Q: The target is an IclR family transcriptional regulator domain-containing protein from unclassified Rhodococcus, and the binder is a 65-residue minibinder. Every structure and every verdict on binding here is computed, and nothing has been measured.
Target sequence: MADVAEGMQVLRTALPVGQLHPFETSSAGRAIFAHLNPAQRTARAQAPEKLMTSADYEQIRQRGWASSAGAVLEGSNSIGAAILDAAGTPMGAIVISGPASRLTPNRCEELGVALTETIHALSHHH
Starting binder, the first reference: PRLLRRLRRRYGRDLSRSFVRILERLSAYFPEEAVEAFADRLFALASPSETASASRFGPDFAESF

Predicted structure:
């Protein structure tokens, strides 16, 4: 299975250079941006007009994960959940992606919940 | 380190180089046993048609691990 850099590089090579999707529209970006304040989101966004609403980010924070459809490649879906430091600042996100035909809304919810629990266990491991 | 050798034995080619880099970075912040359990749980979550990956978020630029 290709890693993210290799998989994303393959997808980006198949797409025109300079038409890359903004990070903030990806599942990783949405999960991370949910933990930023509005000023930080605007400052960090490549395409501020594509930012979600504050209510959308609150929902992501409450459930623990974000989804994205076709942000990098048409026909693929992903879910992402942020890894936070002790201060609650996002350090990154874990993404699970796959074909849209397999990553249905129900599968995304199943994976999103499980991924959130897995990240929580990492942060609270004893 | 022993963690990466164990995971490479366990998962083989399913443990991509990029994912190894992610686990290495996580080991700087979390106990090795926690990172191992995290990796095992991720592999159990994803079906064969699904790919687990990560993105790093920094002060100036978001980037893949």
């Amino acid at each position: 299975m290709a890693d993210v850099a290799e998989g994303m590089q393959v997808l980006r090579t198949a797409l025109p250079v300079g038409q890359l999707h903004p990070f903030e529209t990806s599942s990783a970006g949405r999960a991370i941006f949910a933990h930023l304040n509005p000023a930080q989101r605007t400052a960090r966004a490549q395409a501020p007009e594509k930012l979600m609403t504050s209510a959308d980010y609150e929902q992501i924070r409450q459930r623990g994960w974000a989804s994205s459809a076709g942000a990098v490649l048409e026909g693929s879906n992903s879910i992402g959940a942020a890894i936070l430091d002790a201060a609650g600042t996002p350090m990154g996100a874990i993404v699970i992606s796959g074909p849209a035909s397999r990553l249905t809304p129900n599968r995304c919810e199943e994976l999103g919940v499980a991924l959130t629990e897995t990240i929580h266990a990492l942060s609270h491991h004893h | 380190p022993r963690l990466l050798r164990r995971l490479r034995r366990r998962y083989g080619r399913d443990l991509s180089r990029s994912f190894v880099r992610i686990l290495e970075r996580l080991s700087a912040y979390f106990p090795e046993e926690a990172v191992e359990a995290f990796a095992d749980r991720l592999f159990a979550l994803a079906s064969p048609s699904e790919t687990a990956s990560a993105s790093r978020f920094g002060p100036d630029f978001a980037e893949s691990f």
I'm planning to introduce L26P and R56I together in the binder. What happens to binding?

A: Predicted binding decreases, so the reference stays as it is. Binder L26, in helix 2, rests against target L122, and P26 loses that contact. R56, in the binder's strand, only grazes target M91 and G92, while I56 settles against I83. Proline generally suits the middle of a helix poorly, which may explain the loss, but the trial doesn't separate the two mutations.

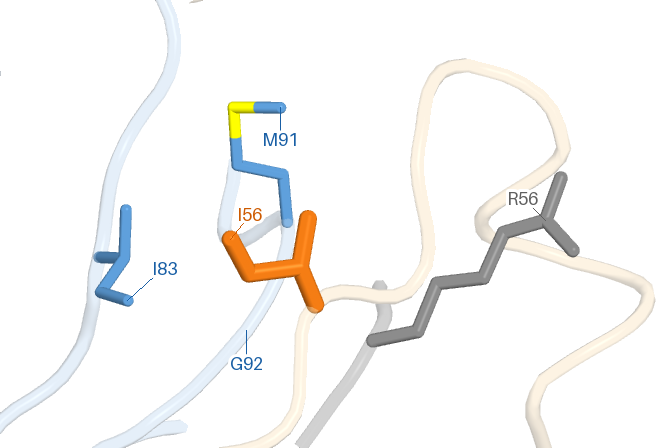
Close-up of R56I, with the old side chain gray, the new one orange and target residues I83, M91 and G92 blue; the old binder is laid onto the new pose. These views use one predicted model apiece and draw its polar contacts as dashes; the text counts only contacts that most of the models share.

Q: Could A34P with P59L boost the avidity of the binder for the target?

A: No, the pair is predicted to reduce binding, and by a large margin. The reference is unchanged. Binder A34, in helix 3, sits against target H125, and P34 gives that up. P59, in the loop after the strand, has only a faint contact with R44, which L59 loses. Elsewhere, binder F57 comes away from P90. Proline's poor fit in helices is again a plausible reason, though P59L may contribute.

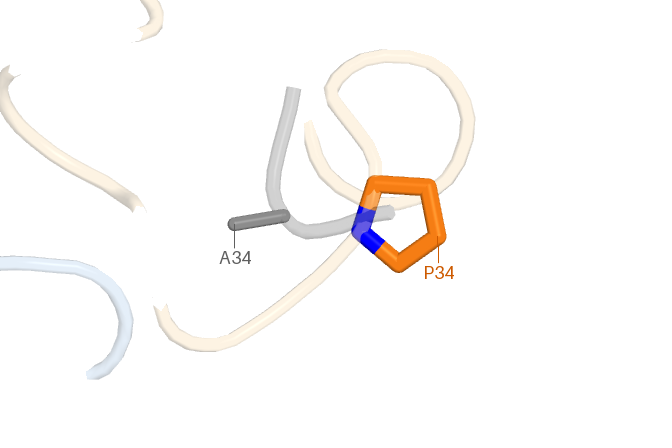
Close-up of A34P, with the old binder laid onto the new pose and no target residue close enough to be drawn.

Q: Following E33D and D60G, how does the binder compare with the reference in its binding to the target?

A: It is predicted to bind comparably, so neither mutation is carried forward. Binder E33, in helix 3, lies against target H125, and D33 hydrogen-bonds to that same histidine. D60, in the late loop, lightly touches R44, and G60 doesn't. Both acids at position 33 can engage H125, which may be why so little changes.

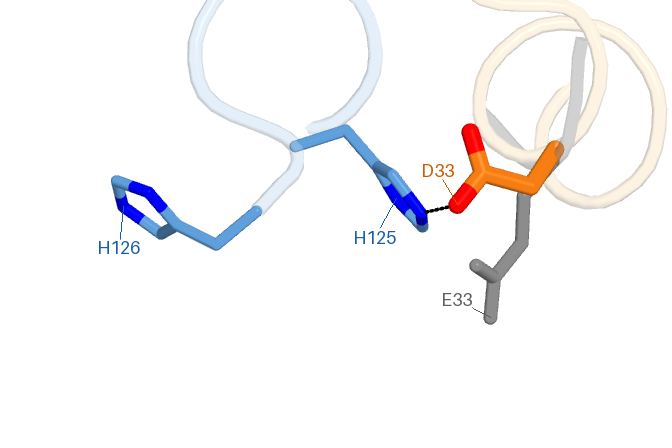
Close-up of E33D beside target residues H125 and H126.

Q: Would S55V together with F57Y leave the binder binding the target any differently from the reference?

A: Yes, more strongly, by prediction. Both mutations are carried forward into a new reference. In the binder's strand, S55 pairs with target A93 through the backbone; V55 keeps that pairing and adds side-chain contact with F23 and A28. Just beyond, Y57 holds on to F23, I32, P90 and the backbone bond to M91. It gives up L36 and gains a hydrogen bond to R44. Valine's greasy side chain plausibly suits F23 and A28 better than polar serine does, but the gain belongs to the pair.

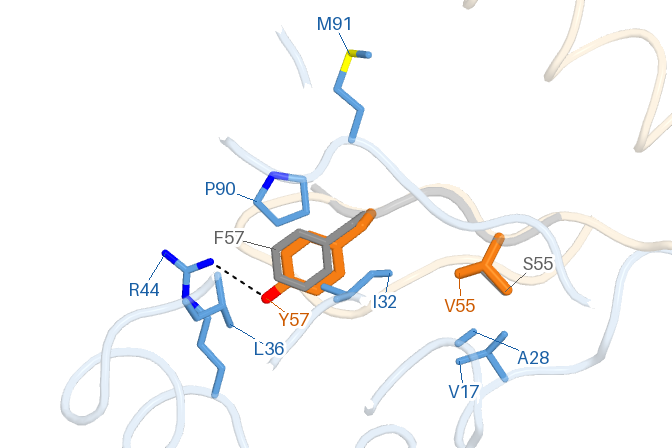
Close-up of F57Y and S55V among target residues V17, A28, I32, L36, R44, P90 and M91.

Q: Is the T51F variant worse at binding the target than the reference?

A: Yes, it is predicted to be worse, and T51 stays. This residue begins the binder's strand, where its backbone pairs with target S97. F51 keeps the pairing, so the loss doesn't come from there. The larger aromatic side chain gains no lasting contact of its own, and its bulk may simply be unwelcome here.

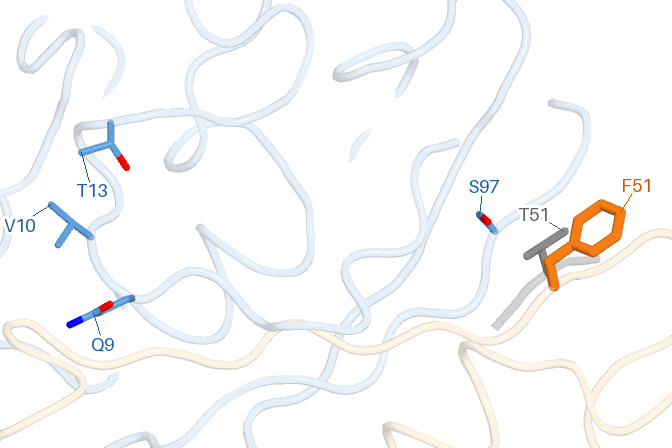
Close-up of T51F near target residues Q9, V10, T13 and S97.

Q: I'm planning to introduce L42E and E50D. What happens to binding?

A: Binding decreases sharply in the prediction, and the reference stands. Binder L42, in helix 3, lies against the greasy target residues L11 and I94. E50, in the loop before the strand, forms a salt bridge with R107. With both changed, the model no longer settles on a trustworthy placement, so the new contacts can't be read. A negative charge facing L11 and I94 is a likely problem, but the shorter acid at position 50 can't be cleared of blame.

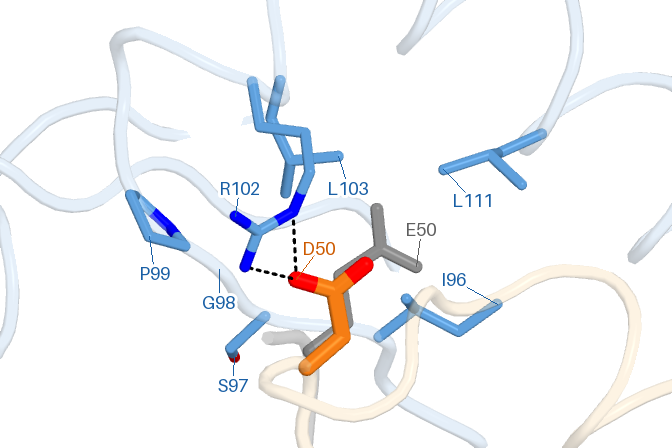
Close-up of E50D near target residues I96, S97, G98, P99, R102, L103 and L111.

Q: Could L42M boost the avidity of the binder for the target?

A: No, it is predicted to reduce binding, and L42 is kept. M42 still covers target I94 and reaches I96 and L115, but it loses L11. Nearby, binder L26 exchanges I83 for L122, and F38 loses I119. Methionine is greasy too, so polarity isn't the issue. The contacts don't clearly explain the drop, though leucine's more compact shape may fit better.

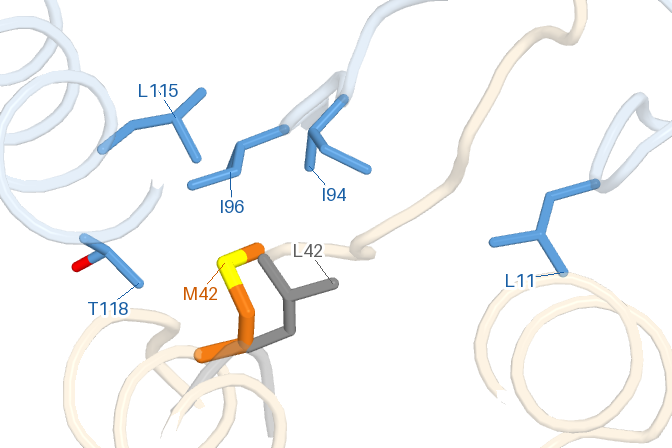
Close-up of L42M among target residues L11, I94, I96, L115 and T118.

Q: Following R13K and L45R, how does the binder compare with the reference in its binding to the target?

A: It is predicted to bind far worse, so neither is adopted. Binder L45, in helix 3, fits against target I96, A114 and L115. R45 keeps only A114, plus a backbone hydrogen bond to R107. Position 13, in an early loop, has no lasting target contact before or after. The likeliest reason is a positive charge placed among greasy residues, although R13K isn't tested separately.

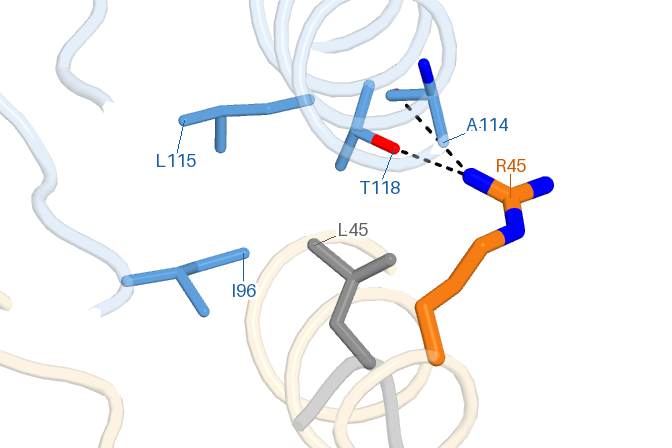
Close-up of L45R beside target residues I96, A114, L115 and T118.

Q: Would R56P leave the binder binding the target any differently from the reference?

A: Yes, more strongly, by prediction, and P56 joins the reference. Both the old arginine and the new proline, in the binder's strand between V55 and Y57, make only slight contact with target M91 and G92. Around them, binder L26 gains L122 while F30 loses M91. These contacts don't explain the improvement.

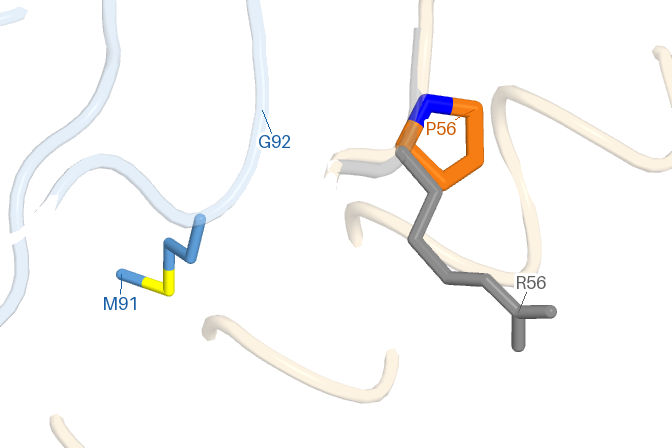
Close-up of R56P beside target residues M91 and G92.

Q: Is the variant with R41L and F61L worse at binding the target than the reference?

A: Yes, it is predicted to be worse, and the reference holds. Binder R41, in helix 3, touches target T118, and L41 does the same. F61, in the late loop, has no lasting contact in either form. The one listed loss is elsewhere, a hydrogen bond from binder S49 to R102. Why these mutations would cost that bond isn't visible, so the result stays largely unexplained.

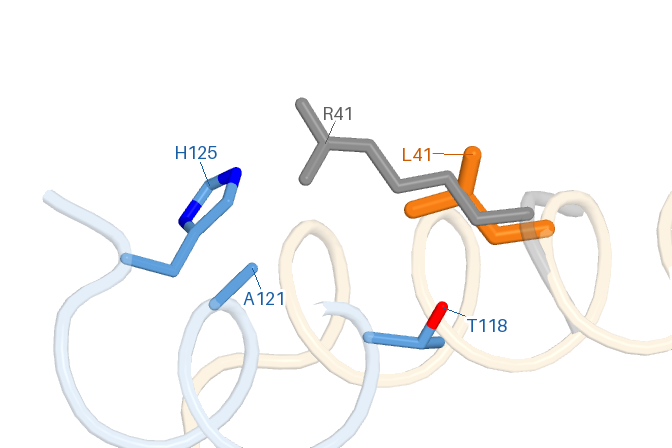
Close-up of R41L near target residues T118, A121 and H125.

Q: I'm planning to introduce L26F and V55Y. What happens to binding?

A: Binding decreases, according to the prediction, and both original residues stay. In helix 2, F26 keeps target I83 but trades L122 for M91. In the strand, Y55 preserves the backbone pairing with A93 and the contact with A28, yet swaps F23 for V95. Tyrosine is bulkier and more polar than valine, which may suit this greasy spot less, but the pair leaves the cause open.

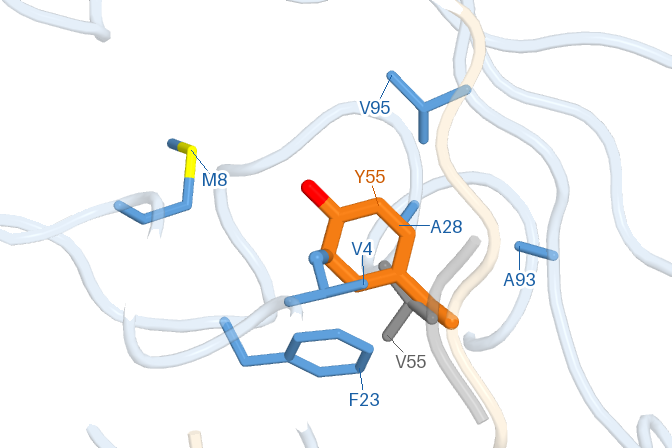
Close-up of V55Y among target residues V4, M8, F23, A28, A93 and V95.

Q: Could L45I with V55P boost the avidity of the binder for the target?

A: No, the pair is predicted to reduce binding, and the reference remains. I45 still covers target I96, A114 and L115 but loses the backbone hydrogen bond to R107. P55 loses F23, A28 and the backbone pairing with A93. The neighbouring pairings also go, those of binder T51 with S97 and S53 with V95. Proline can't supply the full backbone hydrogen bonding of a strand residue, so V55P is a plausible culprit, though not an isolated one.

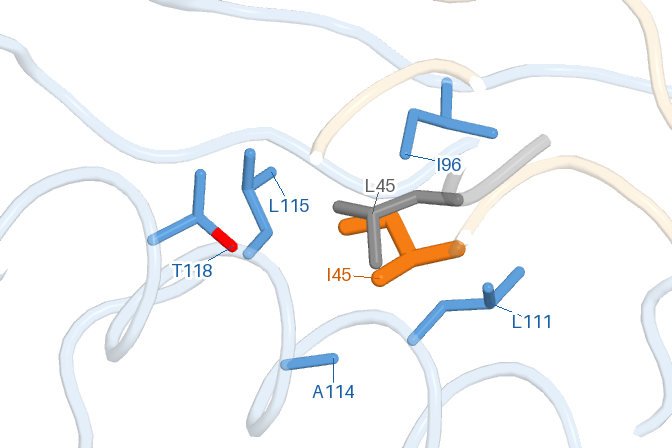
Close-up of L45I among target residues I96, L111, A114, L115 and T118.

Q: Following S49D and A52L, how does the binder compare with the reference in its binding to the target?

A: It is predicted to bind better, so both mutations enter the reference. In the loop before the strand, S49 hydrogen-bonds to target R102 and lies against it; D49 keeps the side-chain contact without that bond. Binder S47 now hydrogen-bonds to R102 and R107. In the strand, A52 has only slight contact with V95 and I96, while L52 rests firmly on I96. Greasy leucine against greasy isoleucine is a reasonable explanation, but the two mutations share the credit.

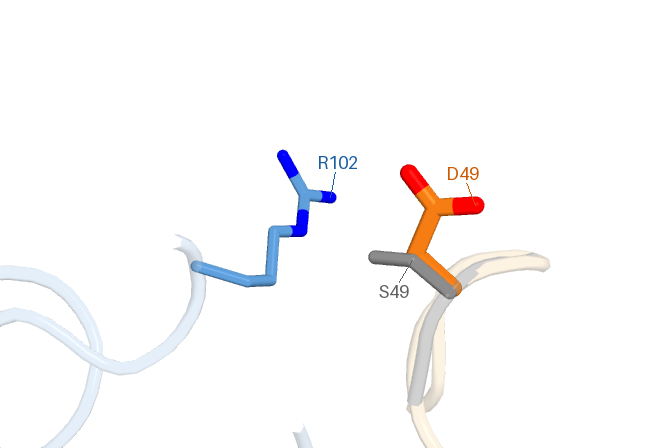
Close-up of S49D beside target residue R102.

Q: Would R41E together with Y57V leave the binder binding the target any differently from the reference?

A: No, essentially no differently, by prediction, so neither is carried forward. E41 touches target T118 just as R41 does. V57 keeps the backbone bond to M91 and leans on that residue, but loses F23, I32, P90 and the hydrogen bond to R44. Meanwhile binder F61 moves against I32, and the backbones of D60 and F61 bond to R44. Those new contacts may make up for what the smaller valine gives away.

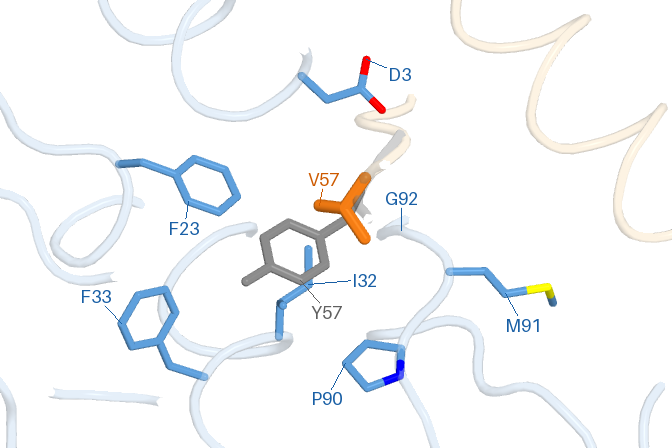
Close-up of Y57V among target residues D3, F23, I32, F33, P90, M91 and G92.

Q: Is the A46L variant worse at binding the target than the reference?

A: No, it is predicted to be better, and L46 is carried forward. A46, in the loop after helix 3, has no lasting target contact, whereas L46 reaches I96. Binder F19 also gains I94, and D49 gains P99. There are costs: L45 leaves I96, S47 loses its bond to R102, and E50 loses a salt bridge with R102. A larger greasy side chain meeting I96 is the likely benefit, and here the mutation stands alone.

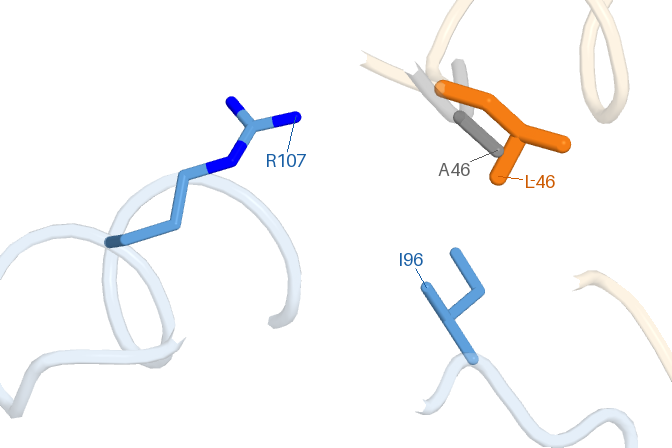
Close-up of A46L beside target residues I96 and R107.

Q: I'm planning to introduce D49T. What happens to binding?

A: Predicted binding stays put, and D49 remains in the reference. The aspartate lies against target P99 and forms a salt bridge with R102. T49 keeps P99 but not the salt bridge. Binder E50 picks up I96 and drops R102, while S47 loses its bond to R107. The level result suggests that a negative charge at position 49 is helpful at most, not essential.

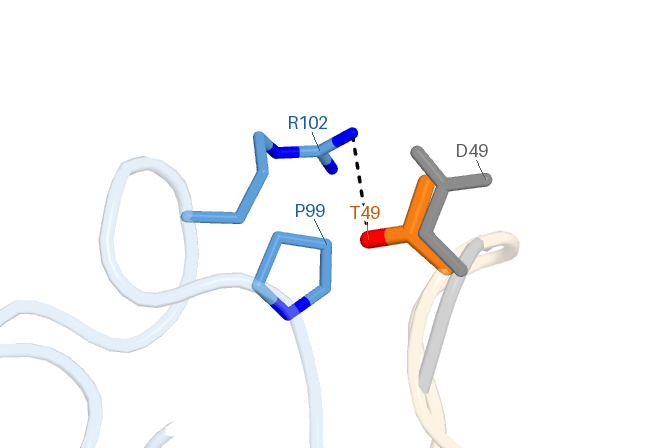
Close-up of D49T beside target residues P99 and R102.

Q: Could P56E with Y57W boost the avidity of the binder for the target?

A: No, binding is predicted to stay level, and the reference is unchanged. E56 makes the same slight contact with target M91 and G92 as P56. W57 keeps F23, I32, P90 and the backbone bond to M91, and adds F33. It exchanges the hydrogen bond to R44 for side-chain contact with that arginine. A large aromatic ring still fills the greasy site, which may be why little changes.

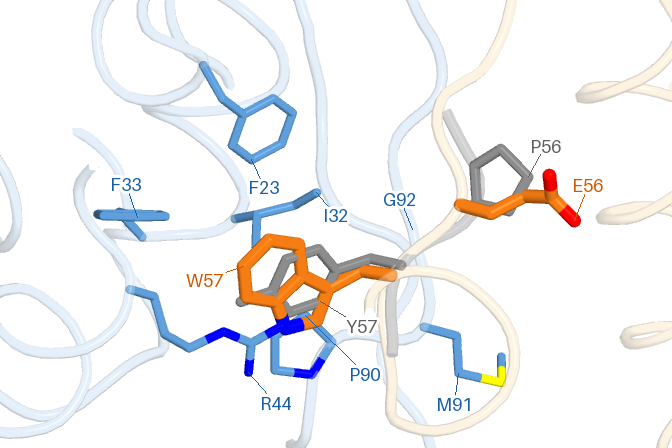
Close-up of Y57W and P56E among target residues F23, I32, F33, R44, P90, M91 and G92.

Q: Following Y57F, how does the binder compare with the reference in its binding to the target?

A: It is predicted to bind comparably, so Y57 stays. F57 keeps target F23, I32, P90 and the backbone bond to M91, and adds L36. It loses the hydrogen bond to R44 but lies against that residue instead. Tyrosine's hydroxyl group therefore seems dispensable here, perhaps because the ring keeps its greasy contacts without it.

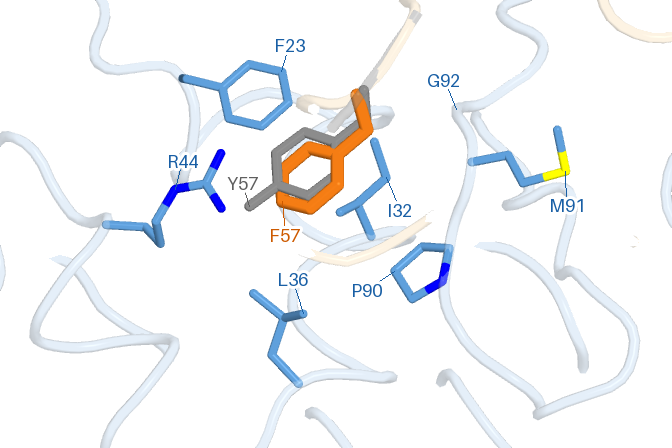
Close-up of Y57F among target residues F23, I32, L36, R44, P90, M91 and G92.

Q: Would V35F together with D49V leave the binder binding the target any differently from the reference?

A: Yes, far more weakly, by prediction, and the reference stands. In helix 3, both V35 and F35 only brush target L122. V49 still contacts P99 and R102 but has no charge for a salt bridge. Other binder contacts disappear: R25 with the backbone of M91, L26 with L122, and S47 with R107. Since D49T costs little, losing the charge alone is unlikely to explain so large a drop; the bulk of F35 may contribute, but neither mutation is isolated.

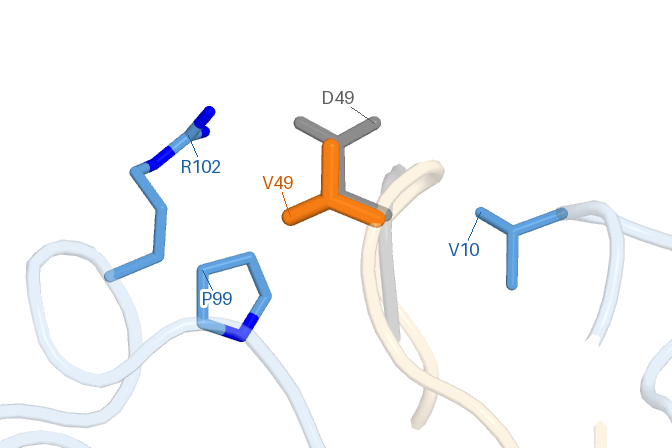
Close-up of D49V near target residues V10, P99 and R102.

Q: Which design is the overall best, and how does it compare with the start?

A: It is the reference carrying A46L, S49D, A52L, S55V, R56P and F57Y, and it is predicted to bind far better than the starting design.
Best design: PRLLRRLRRRYGRDLSRSFVRILERLSAYFPEEAVEAFADRLFALLSPDETLSAVPYGPDFAESF

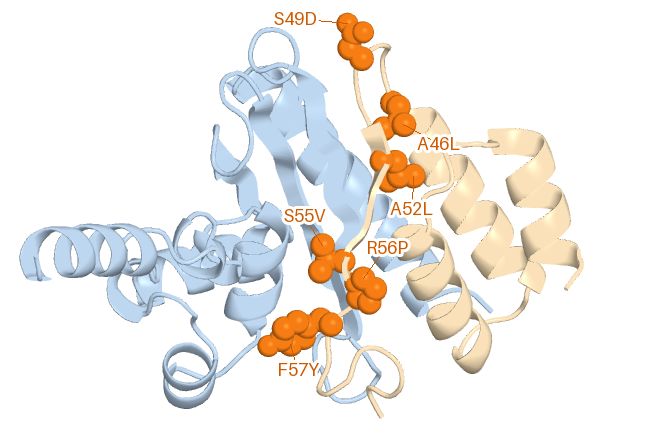
The whole final complex, with the target pale blue, the binder pale orange and the side chains that differ from the start shown as orange spheres.

Q: What does this target want from a binder?

A: The predictions favor a greasy helical face, a well-paired strand and a residue just after it that can cover a greasy pocket. On the helices, binder L26, F38, L42 and L45 meet target residues such as I83, I94, L115 and L122. Leucine is the best choice tried at 42 and 45. Even methionine at 42 is predicted to cost binding, and the variants with a charge at either position are predicted to fare far worse, though each has a second mutation.

In the strand, the backbones of T51, S53 and V55 pair with target S97, V95 and A93. The predictions favor keeping T51 over phenylalanine. Valine at 55 suits F23 and A28, and the variants with tyrosine or proline there are predicted to do worse, again in pairs. Leucine at 46 is favored on its own evidence, while leucine at 52 is favored only alongside S49D. Proline at 56 is predicted to help, for reasons the contacts don't show.

At position 57, tyrosine and phenylalanine look interchangeable beside F23, I32 and P90. Tryptophan and valine also hold level in the predictions, each with a partner mutation. Near R102 and R107, E50 offers a fitting negative charge, while position 49 accepts aspartate or threonine.

What to avoid, as far as the predictions go, is charge in the greasy helical face and proline at 26, 34 or 55. Treat the proline warning as provisional, because each of those was tried with another mutation.